Client: The target is the GlcG protein from Alphaproteobacteria, with this sequence: MKSLIALACAVSVAAPGATQTATPPLDRYGTPIAISEALALIRGGMEKSAARGHKMAFAVVEPSGELVAFARMDDVPYGSVRLAQQKARTSARLRITTAVMEERVLGGRSVLLSSDEVIAIGGGVPIVVQGRVVGALGVSGGTSAEDASIAAATVTAR

My starting minibinder is: SEIEKLLESIKDDIDDINIEALRRYMQDPQFMEAFAEFLSYIVKEIKDNKEVLRKLYEKLGEILEEIREYTDDEEVIEKFEKLYEEIEELLSQ

The two are predicted to dock like this:
């Protein structure tokens, strides 16, 4: 009648002797980003861009790649409007930064350009909450390095 | 003044760095390089302001602890160490 005692010790949550560990890969999606958080990210990104003399467009998409929020600073090139959205879409749907995609194409994987899922130009970053991709931010208006820099700073300012 | 507004915006940028959020990206060397470029731009804007440089120095020290704990990528570690040393030299001038 008292047979339930023996199994309680098999579950240990303590990791013995843990060394430095790598951050887990972005391999799953979470609850899509809400509009209020999307707008907060865009506001923060515009402030960072303005402080650096950049004129940029900002797109936040949900994991499906569908647009949640968009804003453009005055005088941003009109081409950046679509490009910011394309960068966000690629980053959300592939769970990867578009800077990595840019490096892959420059490294010889040009076959990636045949896909309409890929914009291989830096400035798209996943938005991550509790290890899950909840959307992505796309930034366009400067060089791909400048766009990626603002995007990285924006998603890590929370 | 306009200079004071810029410095306040930069102080806010430094205070706003969420190290827990940054940790989520430390396996992406391209992301970490882009973030380091953001910090490099800040350093150029504040190179003559030791108060704000010390603020960034302290935050970057915290970031380096996280980087060493959460990634083995030597190029990422070296990039942030060089930035830390650059600020340290500016503070010594």
């Amino acid at each position: 009648m008292k047979s339930l005692i023996a199994l309680a010790c098999a579950v240990s949550v303590a990791a013995p002797g843990a060394t430095q560990t790598a951050t887990p890969p972005l391999d799953r999606y979470g609850t899509p980003i809400a509009i209020s958080e999307a707008l907060a990210l865009i506001r923060g990104g515009m402030e960072k861009s303005a402080a650096r003399g950049h004129k940029m467009a900002f797109a936040v998409v949900e994991p499906s790649g569908e647009l949640v929020a968009f804003a453009r600073m005055d005088d941003v090139p009109y081409g950046s409007v679509r490009l910011a959205q394309q960068k966000a879409r690629t980053s959300a749907r592939l769970r990867i930064t578009t800077a990595v995609m840019e490096e892959r194409v420059l490294g010889g994987r040009s076959v990636l350009l045949s896909s309409d899922e890929v914009i291989a130009i830096g400035g798209g970053v996943p938005i991550v909450v509790q290890g899950r991709v909840v959307g992505a931010l796309g930034v366009s208006g400067g060089t791909s390095a400048e766009d990626a820099s603002i995007a990285a700073a924006t998603v890590t300012a929370r | 003044s306009e200079i004071e507004k810029l410095l306040e915006s930069i102080k806010d940028d430094i205070d706003d760095i969420n190290i827990e959020a940054l940790r989520r990206y430390m396996q992406d060397p391209q992301f970490m390089e882009a973030f380091a470029e953001f910090l490099s731009y800040i350093v150029k804007e504040i190179k003559d302001n030791k108060e704000v440089l010390r603020k960034l120095y302290e935050k970057l020290g915290e970031i380096l602890e996280e980087i060493r704990e959460y990634t083995d990528d030597e190029e990422v570690i070296e990039k942030f160490e060089k930035l830390y040393e650059e600020i340290e030299e500016l503070l010594s001038q």

Consultant: All structures and binding effects here are computed estimates, untested by experiment.

Client: Does a binder with Asn18Gln, Ala21Val and Ala34Tyr hold the target more tightly than the starting design?

Consultant: No, far less tightly in the prediction, which finds no reliable pose. Originally, Asn18 forms a backbone hydrogen bond with the target's Thr156, Ala21 rests on that same threonine, and Ala34 sits against the target's Ala148 and Ser149. Larger side chains may crowd these spots, though no single substitution can be blamed.

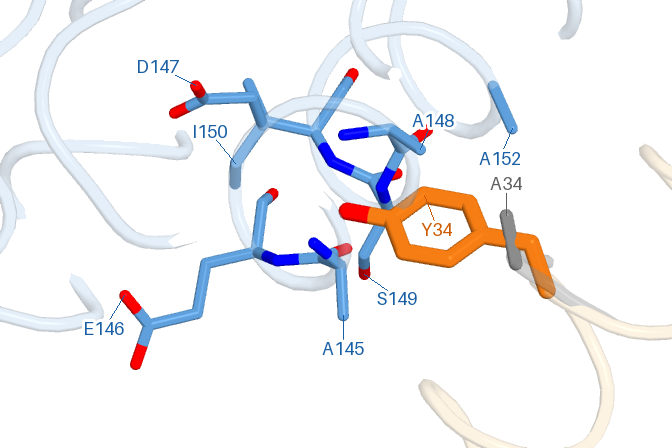
Ala34Tyr overlaid on the earlier pose near target Ala148 and Ser149, with the old side chain gray, the new one orange and target residues blue. Each close-up shows one of several predicted models, with close polar atoms joined by dashes; some don't hold up in repeat predictions, and the text doesn't count them.

Client: True or false: Arg23Asn would outperform the starting design.

Consultant: False, it is predicted to underperform badly, with no convincing complex. The binder's Arg23, in its second helix, only grazes the target's Thr23, so the contacts don't explain the loss.

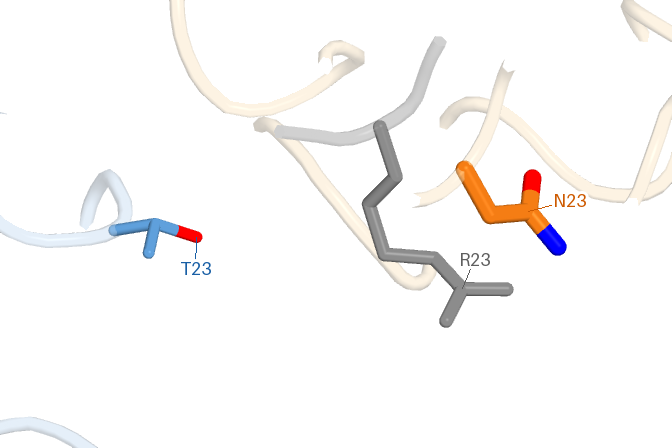
Arg23Asn beside target Thr23.

Client: With Asp13Tyr and Asp73Ser, would the complex be more or less stable?

Consultant: More stable, as modelled, and both substitutions are carried forward. In the binder's first helix, Asp13 gives up salt bridges to the target's Lys48 and Arg52, while Tyr13 lies against Lys48, Ala153 and Ala157. The binder's Asp16 and Phe38 also gain packing. Position 73 makes no lasting contact either way, so the ring may be what helps, but this step doesn't isolate it.

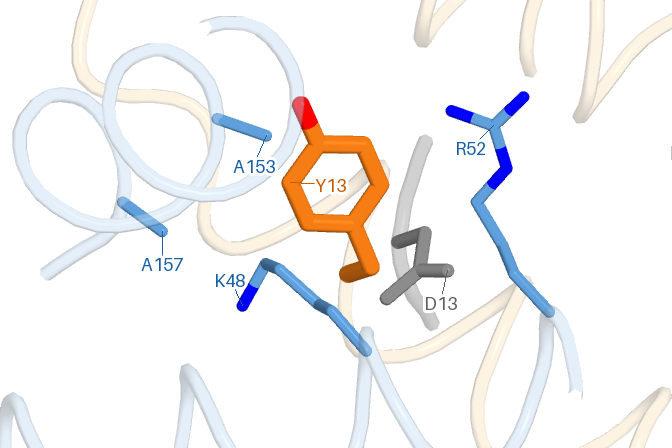
Asp13Tyr among target Lys48, Arg52, Ala153 and Ala157.

Client: Weaker or stronger: the binder with Leu22Trp, Phe35Met and Glu37Phe?

Consultant: Much weaker in the prediction, without a dependable pose. In the best design so far, Leu22 rests on the target's Thr156, Phe35 covers Ala152 and Ala153, and Glu37 makes a salt bridge to Arg52 and a hydrogen bond to Ser149. Phenylalanine can make neither bond, though added bulk at 22 or the lost ring at 35 could also be responsible.

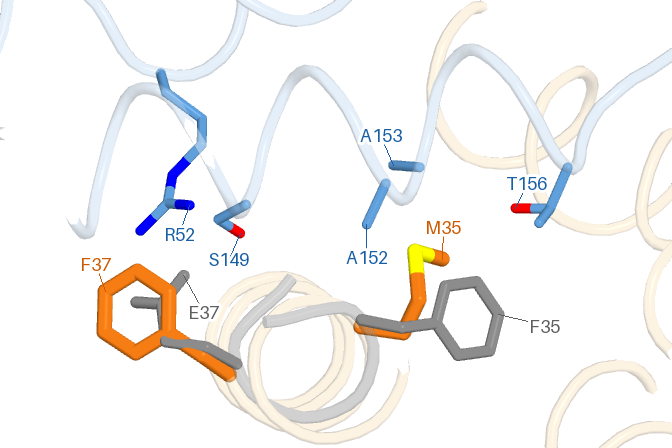
Phe35Met and Glu37Phe overlaid on the earlier pose near target Arg52, Ser149, Ala152 and Ala153.

Client: Does Phe38Ala bind more tightly than the best design so far?

Consultant: No, predicted binding is far weaker, and no trustworthy pose emerges. From the binder's third helix, Phe38 lies against the target's Lys48, Arg52, Ile150 and Ala153. Lysine and arginine have long hydrocarbon stems that suit a ring, and alanine probably leaves this patch unfilled.

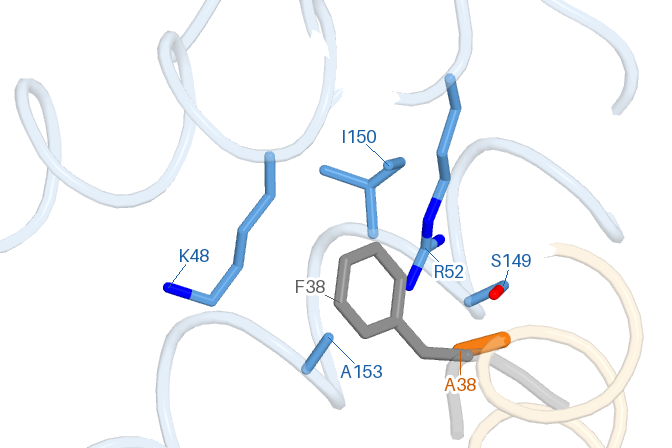
Phe38Ala among target Lys48, Arg52, Ile150 and Ala153.

Client: True or false: Arg24Asn would outperform the best design so far.

Consultant: True, it is predicted to bind better, and it is kept. In the binder's second helix, Arg24 touches the target's Val128 and Gly131, whereas Asn24 touches only Val128. A short, neutral side chain may sit more easily beside this nonpolar strand residue, but no added contact accounts for the gain.

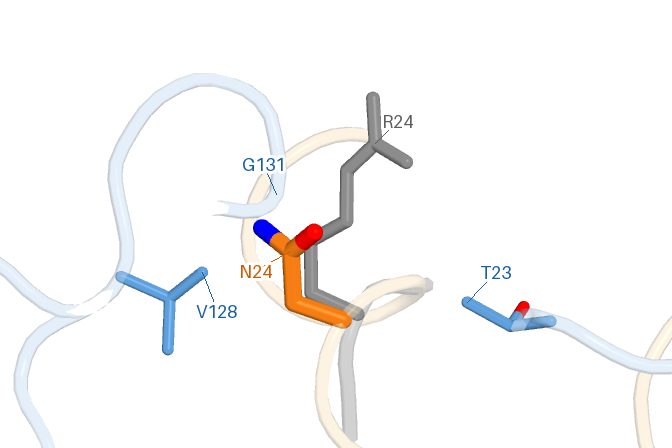
Arg24Asn near target Val128 and Gly131.

Client: Would Asn18Asp, Gln30Ala and Thr71Ser make the complex more or less stable?

Consultant: About equally stable by prediction, so none is adopted here. In a binder loop, Asp18 keeps asparagine's backbone bond to the target's Thr156 and its packing on Arg158. Ala30 retains the target's Ala99 but loses Val100 and Glu103, suggesting that glutamine's reach is dispensable. Position 71 stays off the interface.

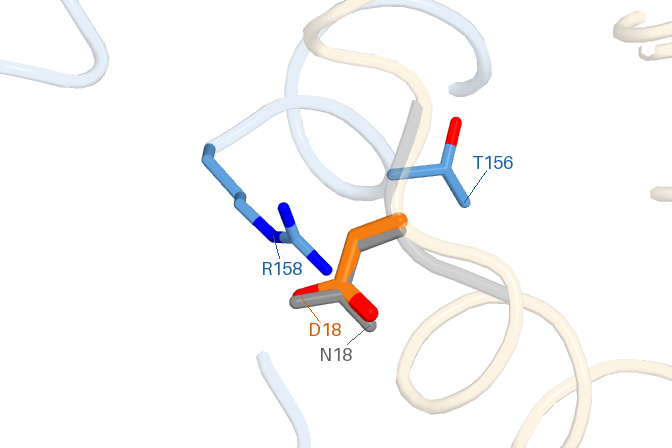
Asn18Asp beside target Thr156 and Arg158.

Client: Weaker or stronger with Asp28Ser and Phe38Tyr?

Consultant: Neither, in the model, so the best design so far stands. Tyr38 covers the same target patch as phenylalanine and keeps the backbone hydrogen bond to Ser149, as might be expected when the ring is preserved. In the loop before the binder's third helix, Ser28 loses aspartate's hydrogen bond to the target's Thr97, with no evident net cost.

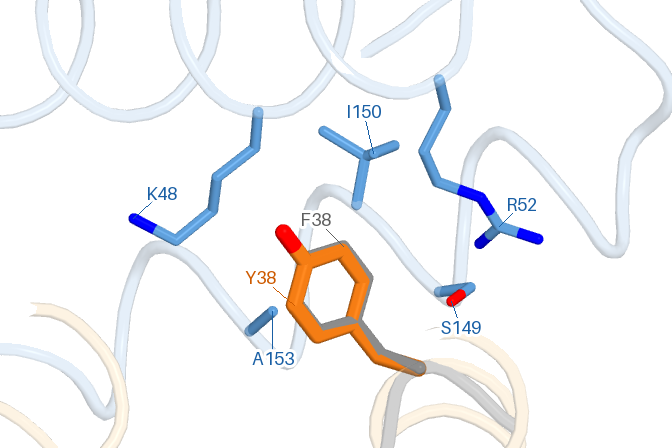
Phe38Tyr among target Lys48, Arg52, Ser149, Ile150 and Ala153.

Client: Do Tyr13Asp, Glu33Asn and Phe38Glu tighten binding?

Consultant: No, they are predicted to loosen it and are set aside. Asp13 and Glu38 form salt bridges with the target's Lys48 and Arg52 respectively, but position 38 loses Lys48 and Ile150, and the binder's Glu37 loses its bonds to Arg52 and Ser149. The binder's Lys59 also ends up near the like-charged target Arg158, while position 33 has no stable contact. Charge pairing seems a poor replacement for ring packing at 38, though the effects are mixed together.

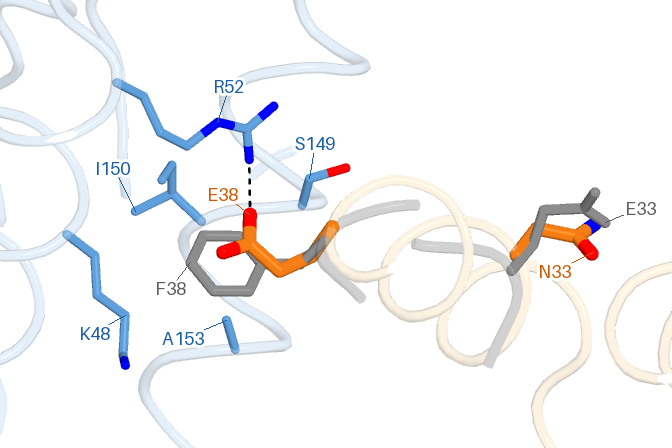
Phe38Glu and Glu33Asn with target Lys48, Arg52, Ile150 and Ala153.

Client: True or false: Asn18Asp, Phe38Tyr and Tyr41Trp together would outperform the best design so far.

Consultant: True, the prediction improves, and all three are carried forward. Asp18 and Tyr38 preserve their predecessors' contacts. In the binder's third helix, Tyr41 hydrogen-bonds to the backbone of the target's Ala51 and leans on Arg52; Trp41 gives up that bond and spreads its larger ring over both residues. Since the other two substitutions each appeared in a tie, tryptophan is the likeliest contributor, but it isn't tested alone.

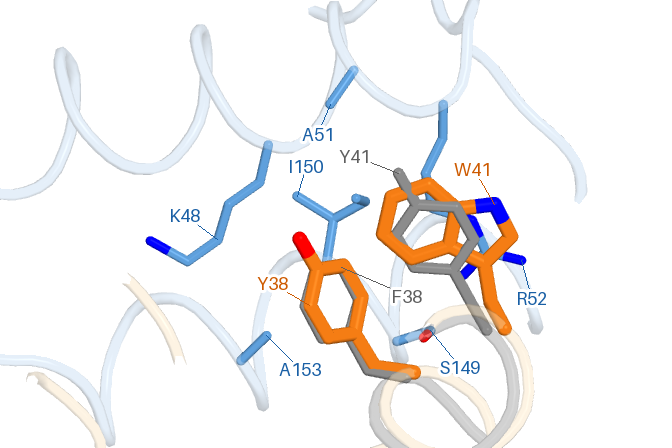
Phe38Tyr and Tyr41Trp near target Lys48, Ala51, Arg52 and Ile150.

Client: If Tyr38Ile and Trp41Tyr went in, would the complex be more or less stable?

Consultant: Far less stable, as computed, with no credible binding arrangement. Both rings covering the target's Lys48, Ala51 and Arg52 are altered. Earlier designs dock with Tyr41, so I suspect Ile38 more: it is hydrophobic, but its short, branched shape probably cannot span the patch as a flat ring does.

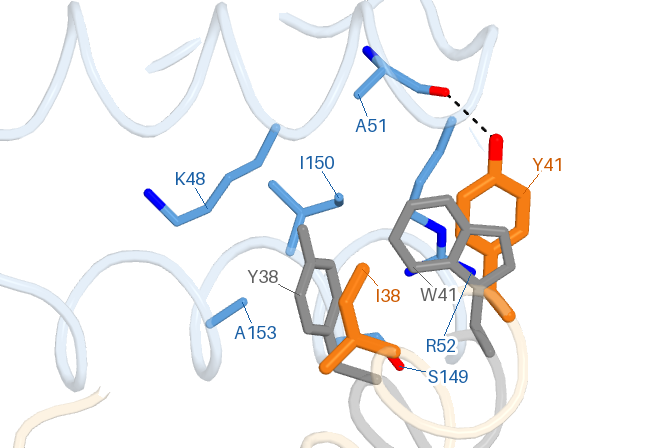
Tyr38Ile and Trp41Tyr near target Lys48, Ala51, Arg52 and Ile150.

Client: Weaker or stronger with Leu6Met, Asp16Tyr and Trp41Asp?

Consultant: Weaker by prediction, so they are dropped. Met6 loses leucine's contact with the target's Ala51, and Asp41 only brushes Arg52 where tryptophan covered both. Tyr16 keeps the backbone bond to the target's Arg158. The binder's Glu45 gains a salt bridge to Arg52, which apparently doesn't make up for uncovering the surface around Ala51.

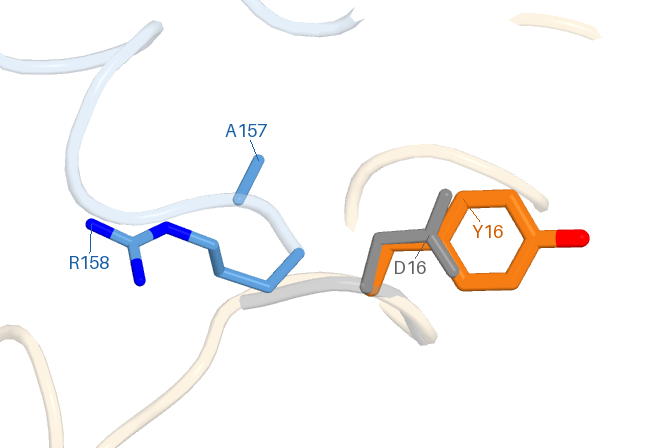
Asp16Tyr beside target Ala157 and Arg158.

Client: Does Asp72Met bind more tightly than the best design so far?

Consultant: No, about as tightly in the model, and it isn't kept. Asp72 sits in a binder loop without a persistent target contact, and methionine merely skims the target's Gly17, probably burying too little surface to matter.

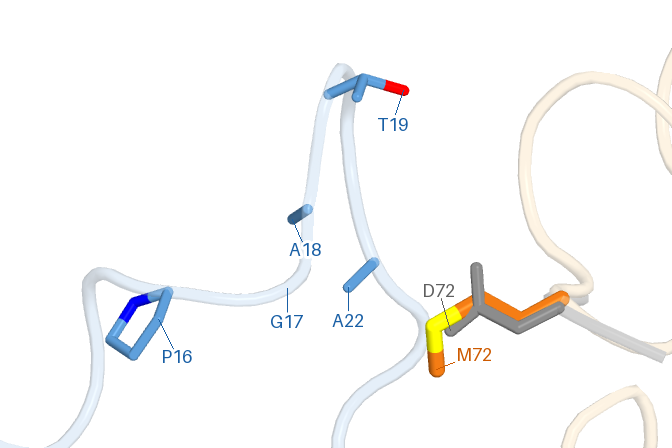
Asp72Met near target Pro16, Gly17 and Ala18.

Client: True or false: Tyr25Phe with Gln30Arg would outperform the best design so far.

Consultant: False, they are predicted to tie, so nothing changes. In the binder's second helix, Tyr25 hydrogen-bonds to the backbone of the target's Pro126 and lies on Val128, Val155 and Thr156. Phe25 loses the bond and packs against Pro126 and Val155. Arg30 keeps glutamine's packing and adds a salt bridge to the target's Glu103. A loss and a gain may cancel, or both may be minor.

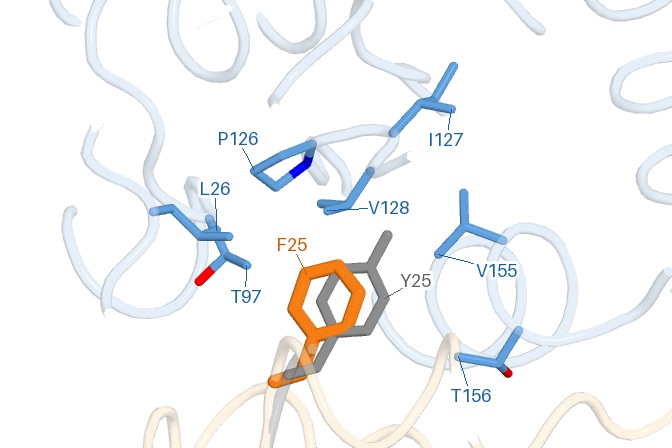
Tyr25Phe among target Pro126, Val128, Val155 and Thr156.

Client: Would Asp28Glu leave the complex more or less stable?

Consultant: About equally stable in the prediction, so Asp28 stays. The longer glutamate trades the hydrogen bond to the target's Thr97 for packing on Leu26, while the binder's Asn24, Tyr25 and Gln30 pick up hydrogen bonds. Together with the serine variant, this suggests the bond to Thr97 is optional.

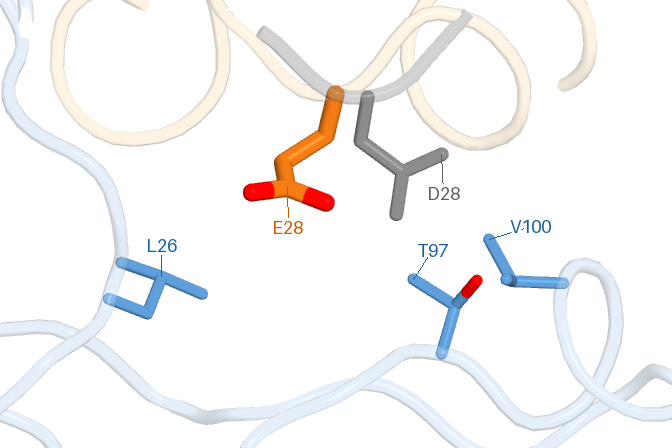
Asp28Glu near target Leu26 and Thr97.

Client: Weaker or stronger with Ile17Ser and Ala34Asn?

Consultant: Much weaker, the model says, and the pose becomes unreliable. The binder's loop residue Ile17 only lightly touches the target's Thr156, Ala157 and Arg158, while Ala34, in the third helix, sits close against Ala148 and Ser149. Both variants that enlarge position 34 fare badly, suggesting a tight space, although each carries other substitutions.

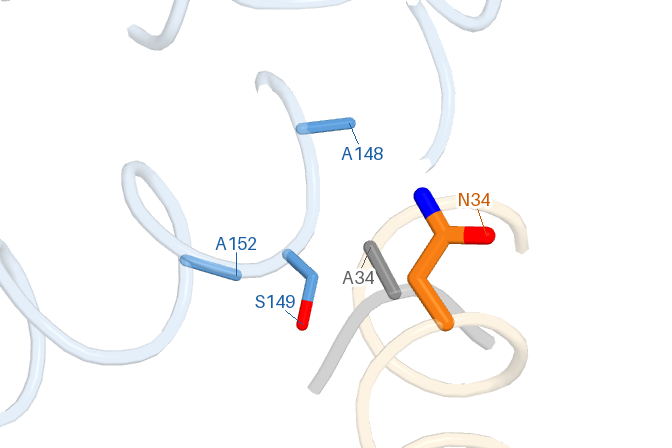
Ala34Asn overlaid on the earlier pose near target Ala148, Ser149 and Ala152.

Client: Does Tyr13Asp on its own bind more tightly than the best design so far?

Consultant: No, predicted binding is about the same, and Tyr13 remains. Aspartate exchanges packing on the target's Lys48, Ala153 and Ala157 for a salt bridge to Lys48. The binder's Tyr38 loses some packing, while Ile17 and Phe35 gain contacts. Either chemistry seems workable in this background, which cautions against crediting the earlier gain to Tyr13 alone.

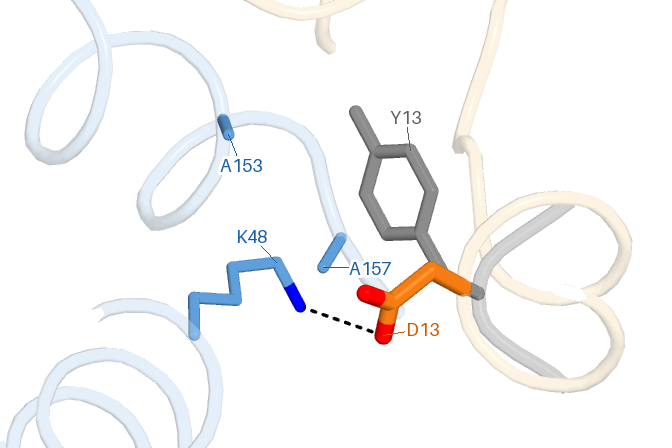
Tyr13Asp among target Lys48, Ala153 and Ala157.

Client: True or false: Tyr70Asp would outperform the best design so far.

Consultant: False, the prediction is a tie, and it isn't adopted. From the binder's fourth helix, either side chain only glances off the target around Thr23. The binder's Tyr13 shifts from the target's Ala153 and Ala157 toward Glu47 and Ala51 without net benefit, so position 70 looks peripheral.

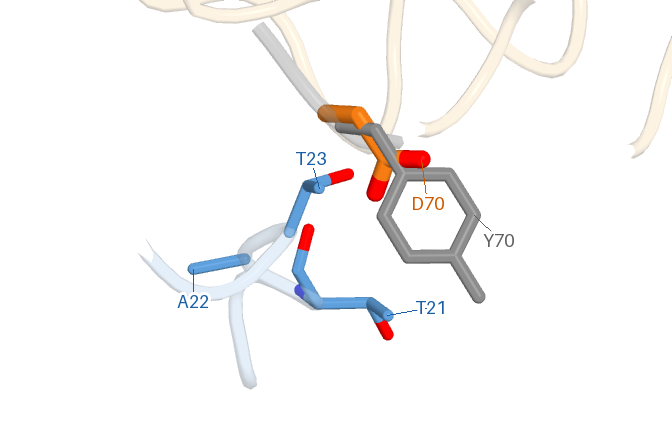
Tyr70Asp near target Thr21, Ala22 and Thr23.

Client: Which design is best overall?

Consultant: The one carrying Asp13Tyr, Asn18Asp, Arg24Asn, Phe38Tyr, Tyr41Trp and Asp73Ser. It has a confidently modelled interface and is predicted to bind far better than the start. Its sequence is: SEIEKLLESIKDYIDDIDIEALRNYMQDPQFMEAFAEYLSWIVKEIKDNKEVLRKLYEKLGEILEEIREYTDSEEVIEKFEKLYEEIEELLSQ

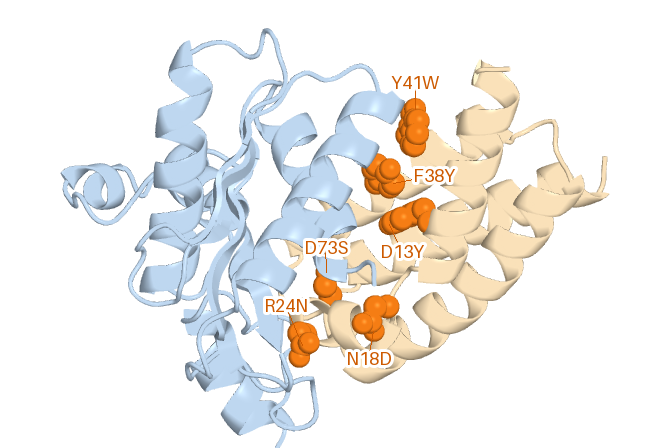
The whole final complex, with the target pale blue, the binder pale orange and side chains that differ from the start as orange spheres.

Client: What does this target want from a binder?

Consultant: The predictions favor aromatic side chains over the target's Lys48, Ala51, Arg52, Ile150 and Ala153. The clearest case is phenylalanine or tyrosine at binder position 38, with tryptophan probably best at 41 and Leu6 alongside. The binder's Leu22, Tyr25, Phe31 and Phe35 extend the nonpolar cover across the target's Val125, Val128, Ala152, Val155 and Thr156, although their individual contributions aren't isolated.

They also favor keeping the binder's Ala34 small, Glu37 paired with the target's Arg52 and Ser149, and asparagine over arginine at binder position 24. Backbone hydrogen bonds from binder positions 16 and 18 hold the target's tail, and Arg23 is worth retaining, for unclear reasons. Binder positions 13, 28, 30, 70 and 72 appear tolerant. The things to avoid are added bulk at 34 and swapping the rings at 38 or 41 for small, branched or acidic side chains, even where a salt bridge is on offer.